Researcher: This site on CcdB, a bacterial toxin, mixes greasy side chains with acidic groups and exposed backbone. A binder has to cover the nonpolar surface without leaving polar groups short of partners.

The target is: MSRLNLYNNHLLELAESYPYLLDIQNNQMQTGTRIVALVRKSSCSDISITSLKFSYAGEQYSASLLDLFTVSERNLTVPLAQLDHLKAALTNAVDFIFVD

The starting minibinder is: DKEPKKLIKDFQKAADDEDFEESFEVAFQMEPFIDENFGKLAKKKFKRLTKIFKEAVEDDDEEDEETRKEIKLAGFRVLGFFKFAIDYLINRQ

Structure prediction before any mutation:
Amino acid sequence: MSRLNLYNNHLLELAESYPYLLDIQNNQMQTGTRIVALVRKSSCSDISITSLKFSYAGEQYSASLLDLFTVSERNLTVPLAQLDHLKAALTNAVDFIFVD
Amino acid sequence: DKEPKKLIKDFQKAADDEDFEESFEVAFQMEPFIDENFGKLAKKKFKRLTKIFKEAVEDDDEEDEETRKEIKLAGFRVLGFFKFAIDYLINRQ
């Protein structure tokens, strides 16, 4: 249960377009819910500082930090992967979004 | 910090109770906090999310389960972004 864990999207109404959720919440903010970004398949023209791109299970994905949800921790079961290598990109994206 | 955490709690409770008008009232109170603490991108995104949520609440149909799920989802997008903003302030990089 930590930042940058990848999960199956339990929200079935969204799962066809967004098969995964990426946890982007700082570990110090432990509130029984998590902030997650919606993960979709990446297009070749999808270049944005506010999106994190990564590979999983032989496919390319993108997580937009502008497409966020709050979800209960109870719905985030066993993580599929821990994407720690995205930490620098996440930090850059967060700064871009919130620093003026 | 007490007020932002209270807004999060109040929104979550109202959304869980499917009191969407109260949820939007809380979202409306979140907007000044965003405006005072963050730059143009965050302000524009939050305003867009609250506008979408407001429009969803105005189209509520108590007998249409899919419509109510969409309203709840729009609300959780507002809350998710607000929580992310608060998380940023608490854990500055």

Modeller: Every structure here is computed, and every outcome reflects a prediction about the interface, not a measurement.

Researcher: The first change to the binder is Q93->V, at its tail, which has no lasting target contact.

Modeller: It is predicted to be neutral, so the starting design remains the running best. Valine finds no partner either.

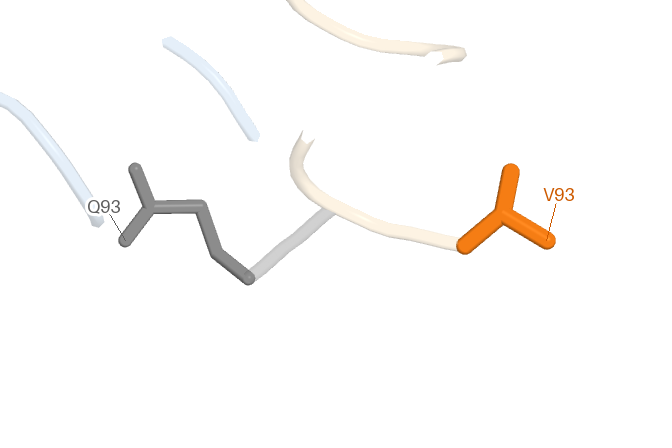
Q93->V, old side chain gray and new orange, with the old binder overlaid on the new pose and no target residue (blue elsewhere) near enough to draw. These views use one predicted model apiece and draw its polar contacts as dashes; the description keeps to bonds found in a majority of the models.

Researcher: What about L41->R? This helix 3 leucine rests against the target's F96 and I97.

Modeller: Predicted affinity rises, and the change is kept. Arginine still touches F96, hydrogen-bonds to its backbone and forms a salt bridge with target D100. Its nonpolar stem and charged tip probably suit this border between greasy and acidic surface.

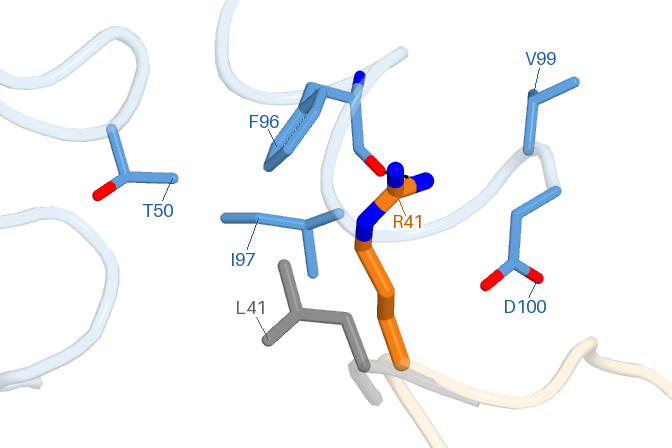
L41->R beside target F96, I97 and D100.

Researcher: Next is R41->Q + K69->R, replacing that arginine and a helix 4 lysine that grazes target E13.

Modeller: The pair is predicted to be deleterious and is dropped. R69 gains a salt bridge to E13, but Q41 retains only the packing against F96. The losses at 41 plausibly outweigh the gain, though neither change is isolated.

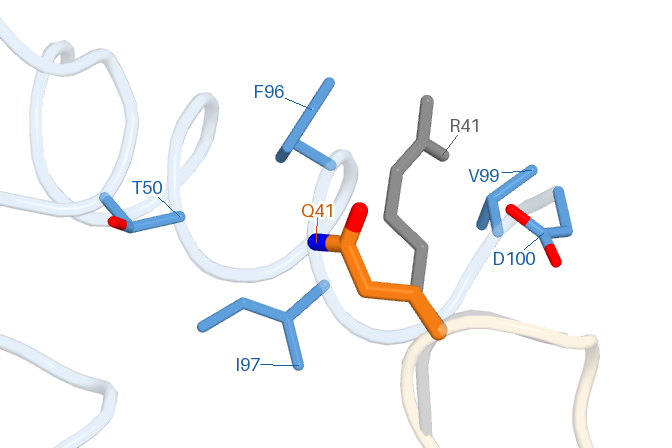
R41->Q near target F96, I97 and D100.

Researcher: And G39->H, in a binder loop that brushes target F98 and D100?

Modeller: Predicted affinity falls, so glycine stays. Histidine touches target V99 and hydrogen-bonds to D100 and the F98 backbone, gains that do not explain the decline. Perhaps the loop needs glycine's flexibility.

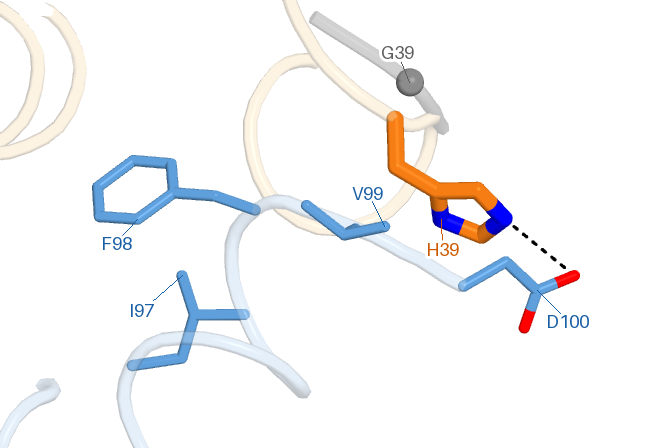
G39->H with target F98, V99 and D100.

Researcher: A42, in helix 3, sits against target F98. What does A42->S do?

Modeller: It is predicted to be deleterious, and alanine remains. Serine only skims the target, and the binder's F81 loses target I97. A hydroxyl is probably costly on this nonpolar patch.

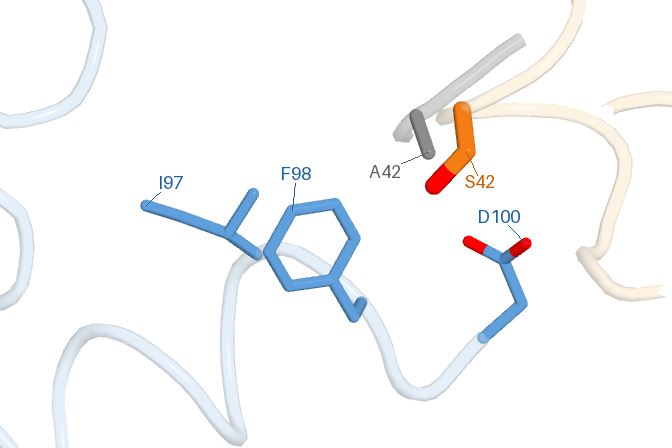
A42->S beside target I97, F98 and D100.

Researcher: G80->A adds a methyl where helix 4 lightly touches target I35, L68, F69 and T70.

Modeller: This step is predicted to be beneficial and becomes the running best. Alanine nestles against L68 and F69, likely filling a small gap while steadying the helix.

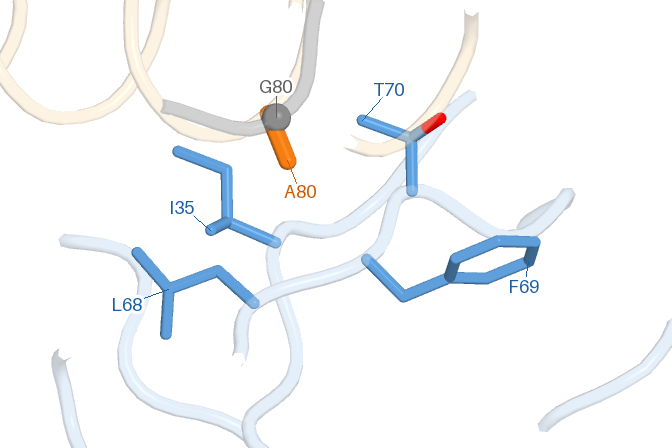
G80->A among target I35, L68, F69 and T70.

Researcher: One turn away, F76 leans on target F69. How does F76->Y fare?

Modeller: Predicted affinity is about the same, so phenylalanine stays. Tyrosine keeps that contact, and a backbone hydrogen bond to target T70 appears, to no evident advantage.

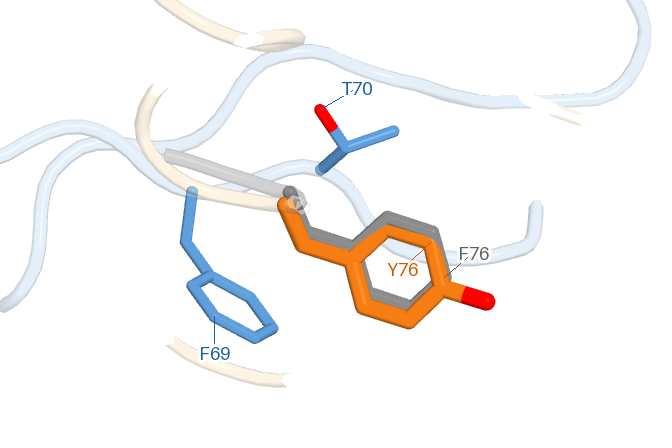
F76->Y beside target F69 and T70.

Researcher: Now G39->H + F76->N + A80->I + F81->Y. On the target, G39 brushes F98 and D100, F76 touches F69, A80 meets L68 and F69, and F81 covers I97 and F98.

Modeller: Predicted affinity falls sharply, and the set is discarded. The pose is too uncertain to read contacts from. Crowding at 80 or added polarity at 76 and 81 could contribute, as could the histidine already disfavored alone.

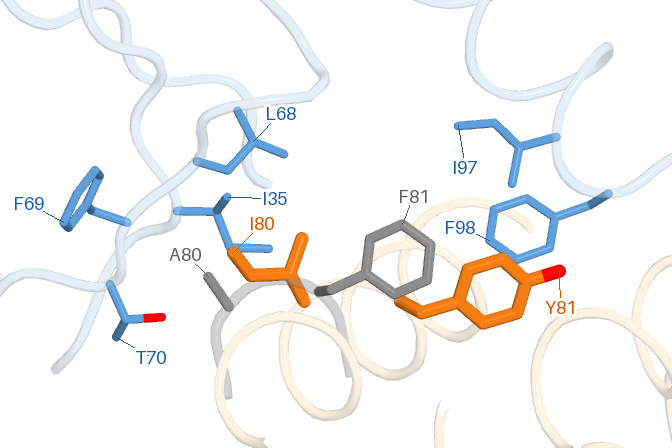
A80->I + F81->Y with target L68, F69, I97 and F98.

Researcher: What of A42->G + L79->F + K83->R + I90->A? A42 touches target F98. Along helix 4, L79 meets target T70, K83 contacts M29 and I35 and hydrogen-bonds to T31 and T33, and I90 grazes Q28.

Modeller: Together they are predicted to be deleterious, and none is kept. G42 trades F98 packing for a backbone hydrogen bond to target I97, F79 scarcely reaches T70, and binder R41 loses its salt bridge. R83 keeps both threonine bonds, and A90 remains marginal. Looser packing may be responsible, but no single change can be blamed.

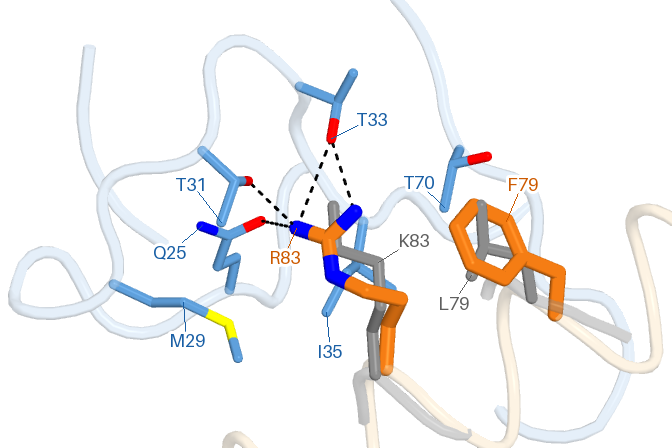
K83->R + L79->F near target T31, T33, I35 and T70.

Researcher: L73->N puts a polar group where a helix 4 leucine touches target F69.

Modeller: Predicted affinity rises, giving a new running best. Asparagine keeps F69 and hydrogen-bonds to target E13, while binder F76 gains contact with T70. An amide seems to suit this polar edge. R41's salt bridge is absent here, suggesting that it is dispensable.

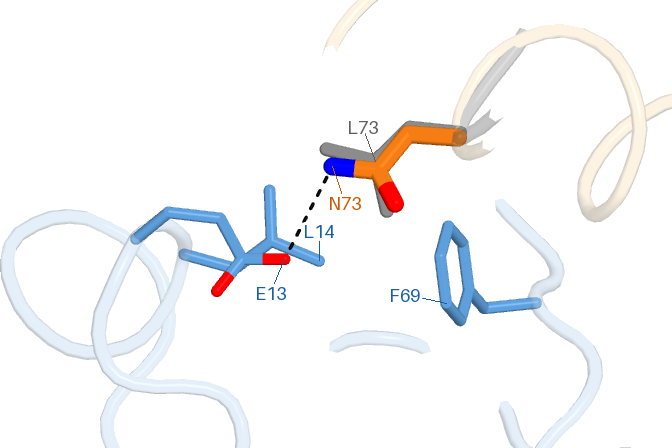
L73->N with target E13, L14 and F69.

Researcher: Then comes K5->L + K83->M + F84->L + D87->E. K5, in helix 1, has no stable contact. In helix 4, K83 meets target T31, T33 and I35; F84 covers I24, I35, L68, V94 and F98; and D87 touches M29 and bonds to the N26 backbone.

Modeller: The combination is predicted to be beneficial, and all four carry forward. L5 grazes M29, M83 lies against M29 and I35, and L84 retains I24, L68 and F98. E87 spreads along the target loop, bonding to the backbones of N26 and N27. Glutamate's reach and methionine's nonpolar surface may help, but their contributions cannot be separated.

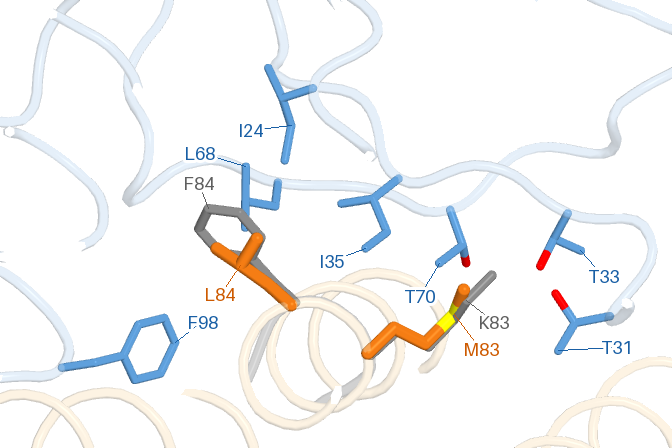
F84->L + K83->M among target I24, I35, L68 and F98.

Researcher: And A85->Q + N91->M, also in helix 4? A85 touches target F98, and N91 hydrogen-bonds to target N27.

Modeller: Predicted affinity falls, so both are dropped. Q85 still meets F98, while M91 rests on N26 without the N27 bond. Either that loss or a larger polar group beside F98 could be the cost.

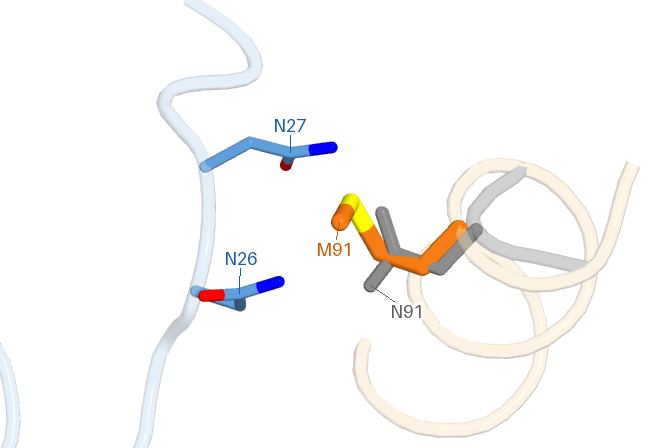
N91->M near target N26 and N27.

Researcher: What does F76->Y do in this background, where F76 touches target F69 and already has a backbone bond to T70?

Modeller: Again it is predicted to be neutral and is not kept. Tyrosine adds backbone bonding with T70, and helix 1 gains contact with target T31, apparently to little effect.

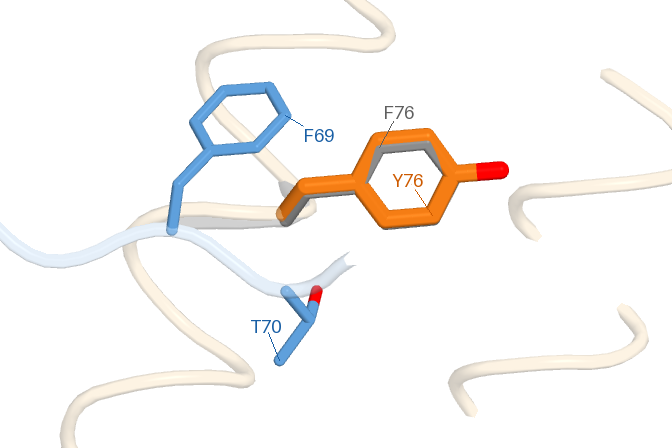
F76->Y with target F69 and T70.

Researcher: How about Q12->L + F76->Y? Q12, in helix 1, hydrogen-bonds to target T33, and F76 sits as before.

Modeller: Predicted affinity rises, and both join the running best. L12 lies against target T31 and T33, and Y76 against F69 and T70. Since tyrosine alone makes little difference, leucine probably drives the gain, alone or with it, perhaps by covering the threonines' methyl groups.

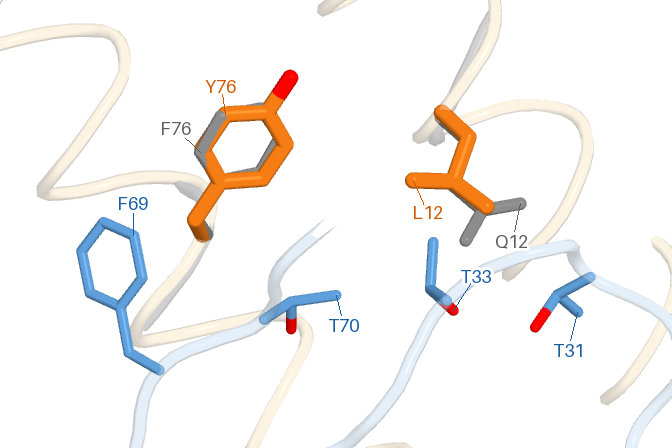
Q12->L + F76->Y beside target T31, T33, F69 and T70.

Researcher: L84->Q places an amide where leucine contacts target I24, L68 and F98.

Modeller: Predicted affinity holds roughly steady, and leucine stays. Glutamine loses I24 but keeps the other two, so its methylene groups may supply enough packing.

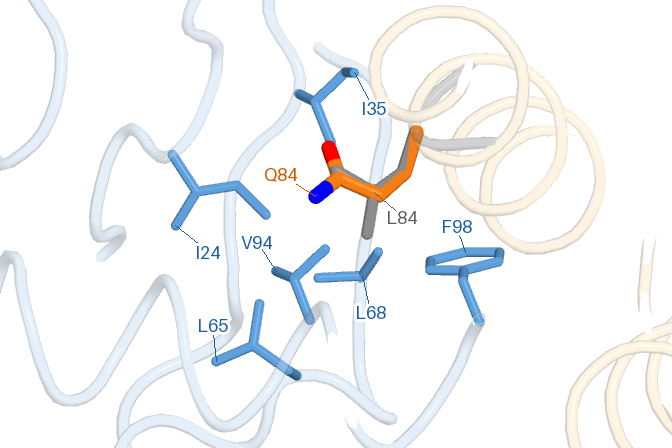
L84->Q among target I24, L68 and F98.

Researcher: And E58->K + I86->V? E58, in helix 3, has no persistent contact, while I86, in helix 4, skims target M29.

Modeller: This step is predicted to be neutral and is set aside. Valine settles against M29 and lysine finds no partner, suggesting that both positions are peripheral.

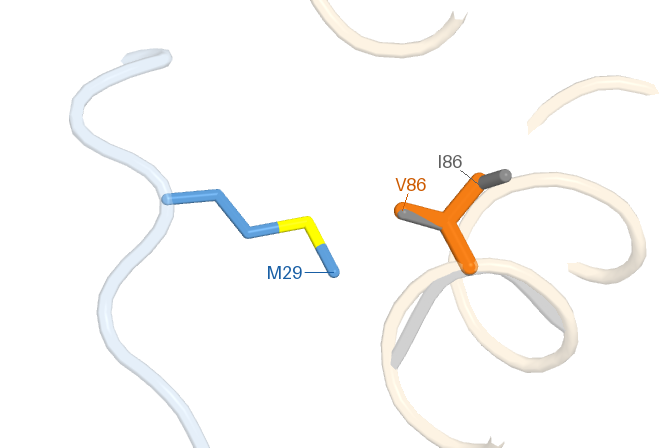
I86->V beside target M29.

Researcher: I52->G removes a helix 3 side chain that makes no regular contact with the target.

Modeller: Predicted affinity is essentially unchanged, so isoleucine remains. Glycine makes no contact either, though this says little about the binder's own stability.

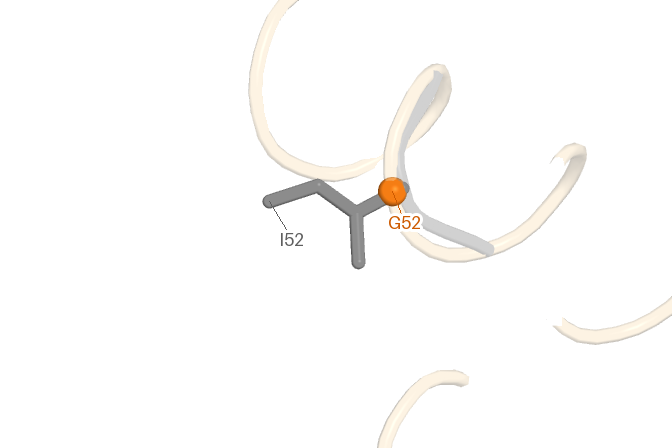
I52->G, with no target residue near enough to draw.

Researcher: Which design is best overall?

Modeller: The one reached with Q12->L + F76->Y, which also carries L41->R, G80->A, L73->N and K5->L + K83->M + F84->L + D87->E. Its predicted affinity is far above the start's, and its interface is modelled with confidence.

Its sequence is: DKEPLKLIKDFLKAADDEDFEESFEVAFQMEPFIDENFGKRAKKKFKRLTKIFKEAVEDDDEEDEETRKEIKNAGYRVLAFFMLAIEYLINRQ

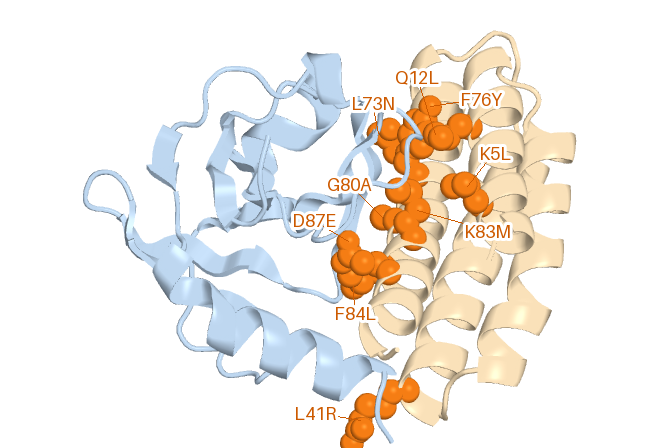
The final complex, target pale blue and binder pale orange, with side chains that differ from the start as orange spheres.

Researcher: So what does this target want from a binder?

Modeller: The predictions favor a nonpolar center carried mainly by helix 4. The binder's F38, A42, F81, L84, A85 and Y88 surround target F98, while an aromatic ring at 76 and a small A80 meet target F69. Nonpolar L12 and M83 cover the target stretch from M29 to I35.

Around that center, they favor polar partners: binder R41 for target D100 and the F96 backbone, N73 for E13, and E87 for the backbone of N26 and N27. The support for M83 and E87 comes only from a combined step.

They disfavor histidine at 39 and serine at 42. With less certainty, because the changes come in groups, they also argue against giving up R41, enlarging A80 or A85, and removing the ring at 76. Position 84 tolerates glutamine, so polarity has to be judged site by site, and extra contacts alone do not ensure higher predicted affinity.